# Replacements in an antibody Fv against a bacterial TIR domain protein

Our target was a Toll/interleukin-1 receptor (TIR) domain-containing protein from a Verrucomicrobiota bacterium.

Target sequence: MKVYISHAWQDAALCSVLAKGLQGEGLQVWLPQYEIYPGDNWAEKVAQALNESAAMVLLLTPAALNSPNVQWELGFALGNIAYEHRVISVLVGSEEKVPLAGLPGVLRRLPFIRIAGAAEIEQAVQHICHSLAAAA

Starting Fv, with its heavy (HC) and light (LC) chains each numbered sequentially: VH: QVQLQQSGAELVRPGASVTLSCKASGYTFTTSDMHWVKQTPVHGLEWIGTIYPKKDVTAYNQKFKGKAILTAGKSSSTAYMELRSLTSEDSAVYYCTGTHDSLIYWGQGTLVTVSA VL: DVVMTQTPLSLPVSLGDQASISCRSSQSLVLKDGINALHWYLQKPGQSPNLLIYKASDRASGVPDRFSGSGSGTDFTLKISRVEAEDLGVYFCSQSMGADLTFGGGTKLEIK

Predicted complex (target, then binder):
């Protein structure tokens, strides 16, 4: 079972910790920095990876709120009716910095988890695994 | 041969809007990102935003959200950028640019002059 | 966004001199197999940017071997071993990690 982690480049370290946790649970994780060569058609590679993934894990930090890659990936996911329920949101930081009201309405109605940072990554891993099991 | 042909120079008044175009040929337009870039002497090259025409998916530089609107005509292989509520700060050369077969292609640029 | 910082902003040279331009990114540009998404352009007056170096060190087709790129991760250098008149103009580094493009502020290579 494969998951795509949508994240800001500033959060690459946090994303790596999350990815390792998910891999420890037997999931395959798709990350652009491991799968894309410079000069590849980024848009088509990402689109294909999202379509092949069971879910997009949205790693939403203050940096991710303004990330062009996260904007693109979320626009792809929410523009596809079959995909919009395949988004699992992990909010990182306080409500003031990453407000739930800043998410599109459909995501606010779906399961999500808020964590303070890397120290709580295992809670996000368990939430993601439970969300994937419930969708099966 | 990949070509990106941009629309001609624009002289516009403050408060108006303008739409620039970029016609692509020599590759599959719908499945490749098209980027828009602003150039001024003060700020150099600034990325405005990107459109993926197949799905109309966009991403914008935060600085240009609300200023620029990217669209695409898939059948005409043409990308469009609307610039709204023009001010003198919007006077610049605007480029479209894209990648095909690991090569990067640029349009010739469109000069926009905002003059009272 | 990935911030690209270029130094110097202006580089006066005599023809035949060696020139060196630095580009630093706010985060690693390393992608698959350790390959860097860092590119160098030359823009001459009245022209669009022209690709010189891609993937940090690969010369684009038709680019003379007096141009070389080096570096990895966050620190990159463009060198011109012997500047010729055709090399004058503004040099930009850029990154292409994903949906966005960001550019260094430019380095004007000009005659002393």
């Amino acid at each position: 079972m494969k998951v795509y982690i949508s994240h800001a480049w500033q959060d690459a370290a946090l994303c790596s910790v999350l990815a390792k946790g998910l891999q420890g649970e037997g999931l395959q994780v798709w990350l652009p920095q491991y799968e894309i060569y410079p000069g590849d058609n980024w848009a088509e590679k990402v689109a294909q990876a999202l379509n092949e993934s069971a879910a997009m894990v949205l790693l939403l930090t203050p940096a991710a709120l303004n990330s062009p890659n996260v904007q693109w990936e979320l626009g792809f996911a929410l523009g596809n009716i079959a995909y919009e329920h395949r988004v699992i949101s992990v909010l990182v930081g306080s409500e003031e910095k990453v407000p739930l009201a800043g998410l599109p309405g459909v995501l606010r109605r779906l399961p999500f988890i808020r964590i303070a940072g890397a120290a709580e990554i295992e809670q996000a891993v368990q939430h993601i695994c439970h969300s994937l099991a419930a969708a099966a | 041969q990949v070509q990106l042909q941009q629309s001609g120079a624009e002289l516009v008044r403050p408060g108006a809007s303008v739409t620039l175009s970029c016609k692509a040929s020599g590759y599959t337009f719908t499945t490749s990102d098209m980027h828009w870039v602003k150039q001024t002497p003060v700020h150099g090259l600034e990325w405005i935003g990107t459109i993926y025409p197949k799905k109309d998916v966009t991403a914008y530089n935060q600085k240009f959200k609300g200023k620029a609107i990217l669209t695409a005509g898939k059948s005409s292989s043409t990308a469009y950028m609307e610039l709204r509520s023009l001010t003198s700060e919007d006077s610049a050369v605007y480029y479209c640019t894209g990648t095909h077969d690991s090569l990067i292609y640029w349009g010739q640029g469109t000069l926009v002059t905002v003059s009272a | 966004d990935v911030v690209m910082t270029q130094t110097p902003l202006s580089l006066p040279v005599s023809l035949g001199d060696q020139a060196s331009i630095s580009c630093r990114s706010s985060q690693s540009l390393v992608l698959k197999d350790g390959i860097n998404a860092l590119h160098w352009y030359l823009q001459k007056p009245g022209q669009s940017p022209n690709l010189l170096i891609y993937k940090a060190s690969d010369r684009a087709s038709g680019v003379p071997d007096r141009f070389s790129g080096s570096g990895s991760g966050t620190d990159f250098t463009l060198k011109i071993s012997r500047v010729e008149a055709e090399d004058l103009g503004v040099y930009f580094c850029s990154q292409s990690m994903g949906a966005d493009l960001t550019f260094g502020g430019g380095t004007k290579l000009e005659i002393k």

Every structure and outcome here was predicted rather than measured, and real binding may differ.

## Round 1: HC Ser102→Gly and LC Asp33→Asn

We began with two replacements. HC Ser102, in CDR-H3, rested against target Gly39, while LC Asp33, in CDR-L1, touched and hydrogen-bonded to target Tyr37. Against the starting design, our first template, this variant was predicted to be a far weaker binder.

The glycine made a backbone hydrogen bond with target Gly39, and the asparagine kept both interactions, so the contacts did not explain the drop. A floppier loop or the lost charge may have mattered.

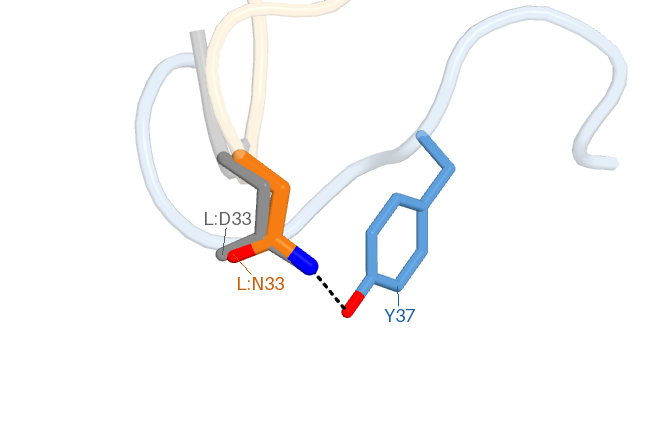
LC Asp33→Asn beside target Tyr37, with the old side chain gray, the new one orange and the target blue. The close-ups each come from a single predicted structure, whose polar contacts are dashed; the text counts only contacts that most of the models share.

## Round 2: HC Thr99→Ile

HC Thr99, in CDR-H3, only grazed target Gly39. Predicted binding after the replacement was stronger, and this became the template.

Isoleucine settled against that glycine. Elsewhere, HC Ser32 gained a hydrogen bond to target Asn41, HC Tyr52 reached target Ala47, and LC Leu31 met target Ile36. The larger nonpolar side chain probably filled a gap beside the target loop.

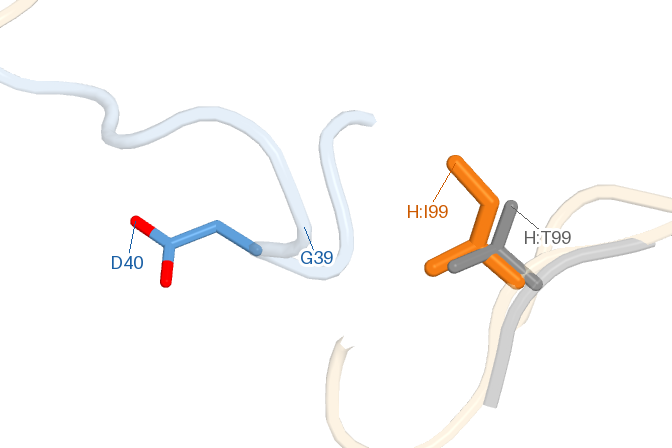
HC Thr99→Ile with target Gly39 and Asp40.

## Round 3: LC Gly98→Arg

In CDR-L3, LC Gly98 brushed target Trp42 and Asn69. With arginine there, the Fv was expected to be a much looser partner, so the template stayed.

Arginine formed a salt bridge with target Glu73, bonded to the backbone of target His7, and lay against target Trp9, Trp42 and Asn69. But the heavy chain lost contacts with target Ala47, Gln71 and Trp72. Perhaps making room for a side chain here disturbed the wider fit.

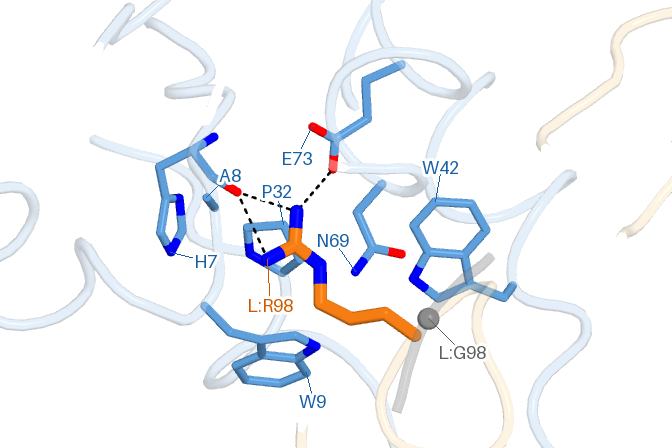
LC Gly98→Arg among target residues including His7, Trp9, Trp42, Asn69 and Glu73.

## Round 4: HC Thr50→Lys and LC Leu31→Val

HC Thr50, in CDR-H2, had no lasting contact with the target, while LC Leu31, in CDR-L1, touched target Gln33, Ile36 and Pro38. The modeled complex suggested about the same binding, and we kept the template.

Lysine reached target Trp42 and Trp72, whereas the shorter valine retained only target Pro38. Gains and losses may have canceled.

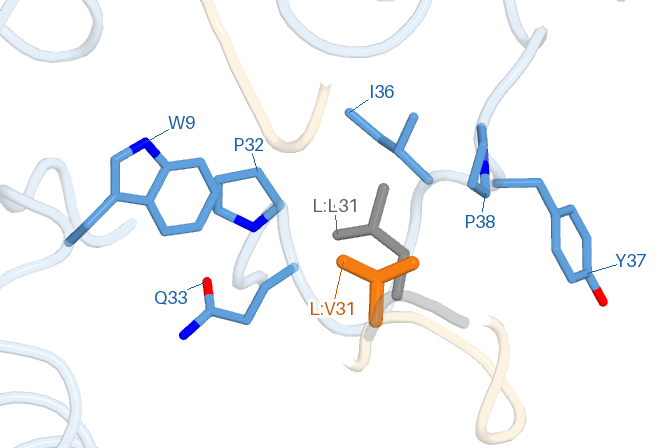
LC Leu31→Val near target residues including Gln33, Ile36 and Pro38.

## Round 5: HC Ile99→Val and LC Gly98→Asn

HC Ile99 sat against target Gly39, and LC Gly98 skimmed target Trp42 and Asn69. Together, these replacements strongly disfavored predicted binding and were dropped.

Asparagine pressed against both its target neighbors, but valine lost steady contact, and LC Lys32 lost a backbone hydrogen bond with target Gln33. A reopened gap, a crowded CDR-L3 or both could have been responsible.

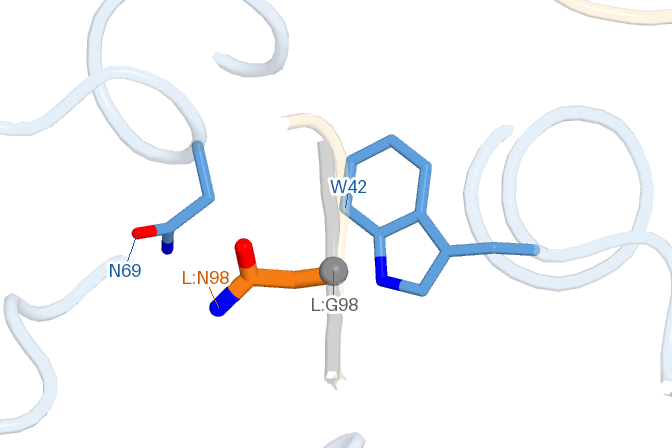
LC Gly98→Asn with target Trp42 and Asn69.

## Round 6: HC Thr50→Ile and HC Lys55→Tyr

Both positions lay in CDR-H2, where HC Thr50 lacked a steady partner and HC Lys55 leaned on target Phe76. The computed effect was to improve binding, and the pair joined the template.

Isoleucine only brushed target Ala43 and Trp72. Tyrosine covered target Ala47 and Phe76 and hydrogen-bonded to target Asn51. Target Asn41 also traded hydrogen bonds with HC Thr31 and Ser32 for one with HC Asp33. A ring tipped with a hydroxyl plausibly suited this nonpolar patch and its polar edge, though neither replacement was tested alone.

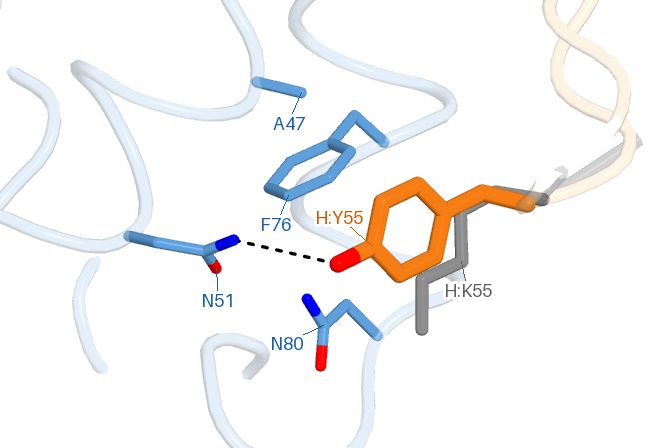
HC Lys55→Tyr with target Ala47, Asn51, Phe76 and Asn80.

## Round 7: HC Ile99→Gly

HC Ile99 now touched target Gly39 and bonded through its backbone to target Asn41. The glycine variant was predicted to be much weaker than the template, which we retained.

Glycine held no steady contact, and the Fv docked differently. As with valine, the loss of bulk may have left the target loop unsupported.

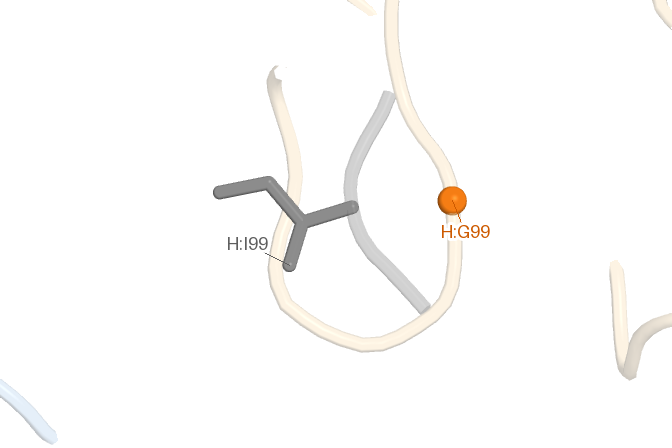
HC Ile99→Gly, with the old binder laid onto the new pose and no target residue near enough to draw.

## Round 8: LC Lys32→Leu and LC Gly98→Ser

LC Lys32, in CDR-L1, paired backbone to backbone with target Gln33 and Ile36 and lay along target Tyr34, Glu35 and Tyr37. LC Gly98 lightly touched target Trp42 and Asn69. Modeled binding afterward was far weaker, and the template stood.

The Fv could not be placed reliably, leaving no new contacts to interpret and no way to separate the replacements.

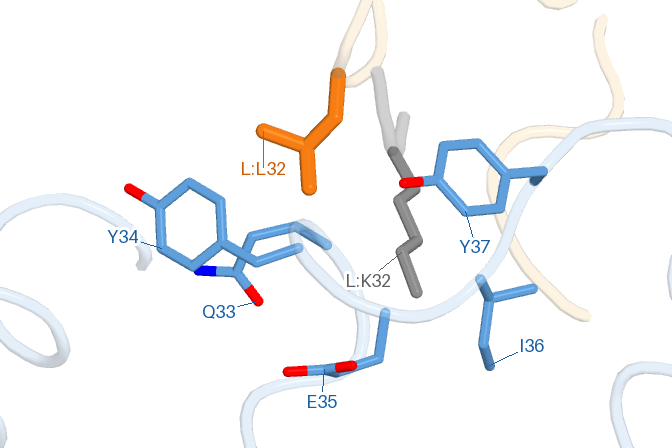
LC Lys32→Leu with target Gln33 through Tyr37.

## Round 9: HC Ser32→Pro and HC Val57→Leu

HC Ser32, in CDR-H1, grazed target Asn41. HC Val57, in CDR-H2, nestled against target Trp72, Gly75 and Phe76, its backbone bonding to the tryptophan. With both replaced, the target was expected to find the Fv a far looser partner, so neither was kept.

Proline made no steady contact, and leucine kept the packing without the hydrogen bond. HC Asp33 lost its bond to the backbone of target Trp42 and rearranged against target Asn41. Proline may have distorted CDR-H1, or leucine may have fitted poorly. A new salt bridge from HC Lys54 to target Glu44 evidently did not compensate.

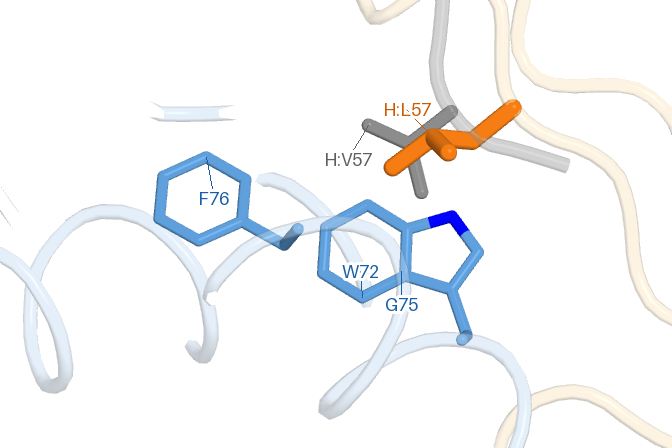
HC Val57→Leu with target Trp72, Gly75 and Phe76.

## Round 10: LC Lys32→Ile and LC Ala37→Pro

Back in CDR-L1, LC Lys32 ran along target Gln33 through Tyr37, and LC Ala37 touched target Pro38. This pair disfavored binding in the model and was set aside.

Both new residues kept the packing, but isoleucine lacked the two backbone hydrogen bonds, and LC Asp33 let go of target Tyr37. Branched isoleucine and rigid proline both restrict a backbone, so either might have reshaped the loop.

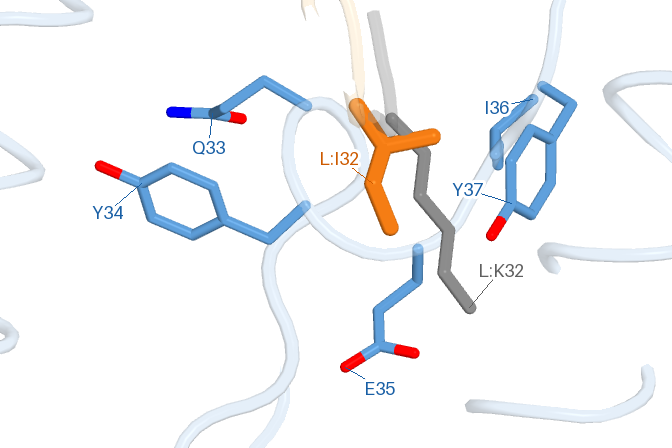
LC Lys32→Ile with target Gln33 through Tyr37.

## Round 11: LC Ala37→Glu

Next, LC Ala37, resting on target Pro38, changed alone. The predicted effect was to reduce binding sharply, and the template remained.

Glutamate kept that contact and bonded to the backbone of target Gly39, while LC Ile35 lost target Tyr37. Fitting a larger, charged group here probably cost more than the bond repaid.

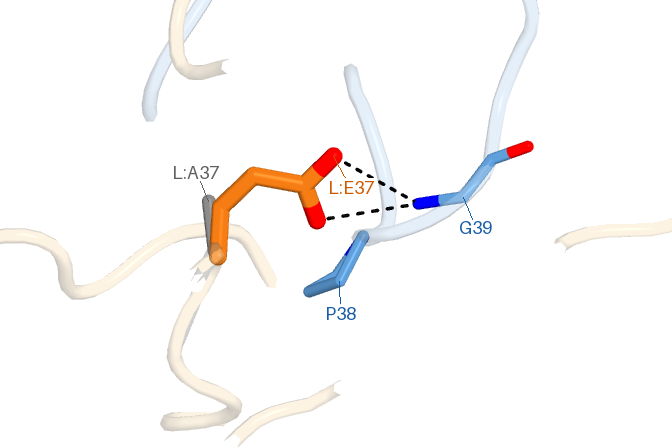
LC Ala37→Glu with target Pro38 and Gly39.

## Round 12: HC Tyr52→Phe

HC Tyr52, in CDR-H2, lay against target Ala43, Glu44 and Trp72. The variant was predicted to bind about as well as the template and was not adopted.

Phenylalanine preserved those contacts, suggesting that the hydroxyl contributed little.

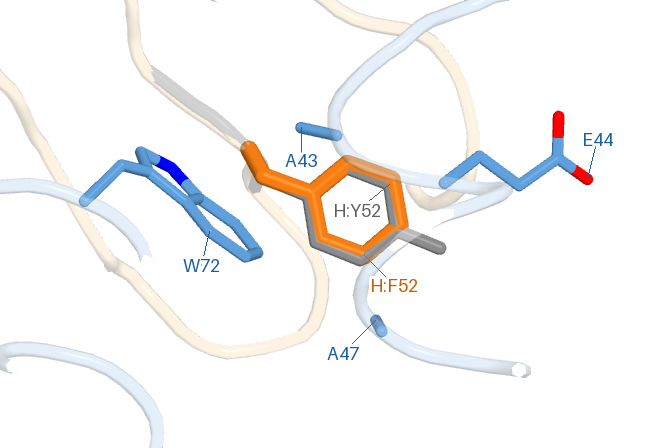
HC Tyr52→Phe with target Ala43, Glu44, Ala47 and Trp72.

## Round 13: LC Leu31→Gly and LC Lys32→His

LC Leu31 touched target Ile36 and Pro38, beside the backbone bonds from LC Lys32 to target Gln33 and Ile36. Computed binding after these replacements was much weaker, and we stayed with the template.

The pose changed: glycine skimmed target Arg109, while histidine bonded to that residue's backbone and met target Leu110 and Pro111. Altering both neighbors may have freed CDR-L1 from its original site.

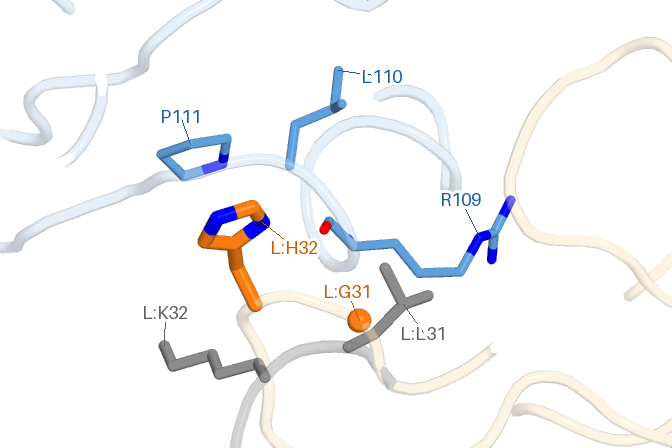
LC Leu31→Gly and LC Lys32→His near target Arg109, Leu110 and Pro111, with the old binder laid onto the new pose.

## Round 14: HC Val57→Ile

HC Val57 sat against target Trp72, Gly75 and Phe76. The modeled complex suggested essentially unchanged binding, so the template kept valine.

Isoleucine preserved both the packing and the backbone bond to target Trp72 that the leucine variant had lost, perhaps because it branches near the backbone as valine does.

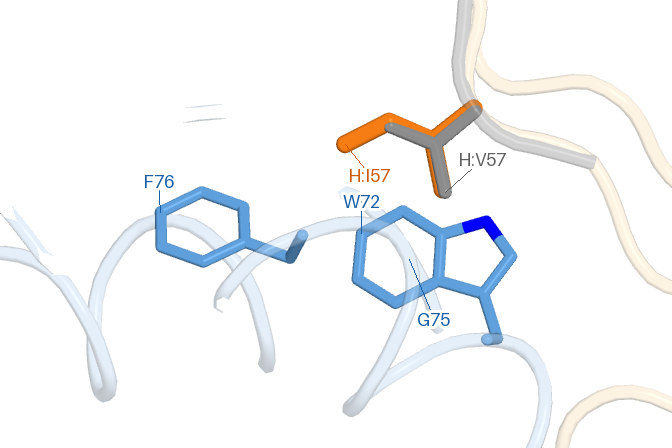
HC Val57→Ile with target Trp72, Gly75 and Phe76.

## HC Thr50→Ile, Lys55→Tyr and Thr99→Ile together

The best design overall came from round 6 and was predicted to bind far better than the start.

Final sequence: VH: QVQLQQSGAELVRPGASVTLSCKASGYTFTTSDMHWVKQTPVHGLEWIGIIYPKYDVTAYNQKFKGKAILTAGKSSSTAYMELRSLTSEDSAVYYCTGIHDSLIYWGQGTLVTVSA VL: DVVMTQTPLSLPVSLGDQASISCRSSQSLVLKDGINALHWYLQKPGQSPNLLIYKASDRASGVPDRFSGSGSGTDFTLKISRVEAEDLGVYFCSQSMGADLTFGGGTKLEIK

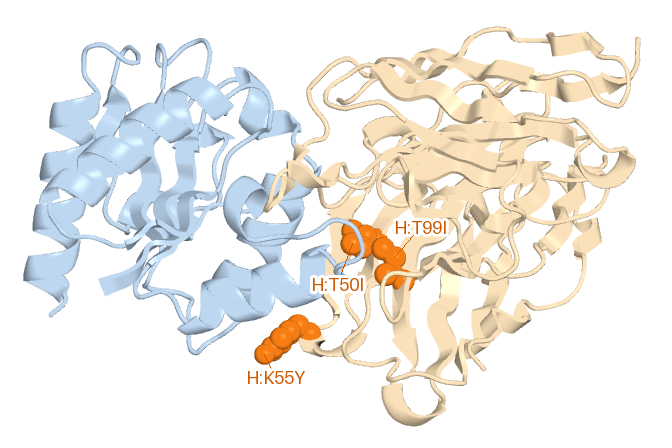
The final complex, with the target pale blue, the binder pale orange and side chains differing from the start as orange spheres.

So what did this target want? Against its helices, the predictions favored a ring at HC 52, valine or isoleucine at HC 57, and HC Tyr55 together with HC Ile50. Along target Gly39 through Glu44, they favored the nonpolar bulk of HC Ile99, with HC Asp33, itself never varied, supplying hydrogen bonds.

On the light chain, they favored keeping nonpolar LC Leu31 and the backbone pairing of LC Lys32, although both were changed only in pairs, along with small residues at LC Ala37 and Gly98. They argued against shrinking HC Ile99 or putting large charged groups at LC 37 or 98, and less certainly against proline at HC 32 or LC 37. Extra local contacts were no guarantee of better predicted binding when established ones were lost.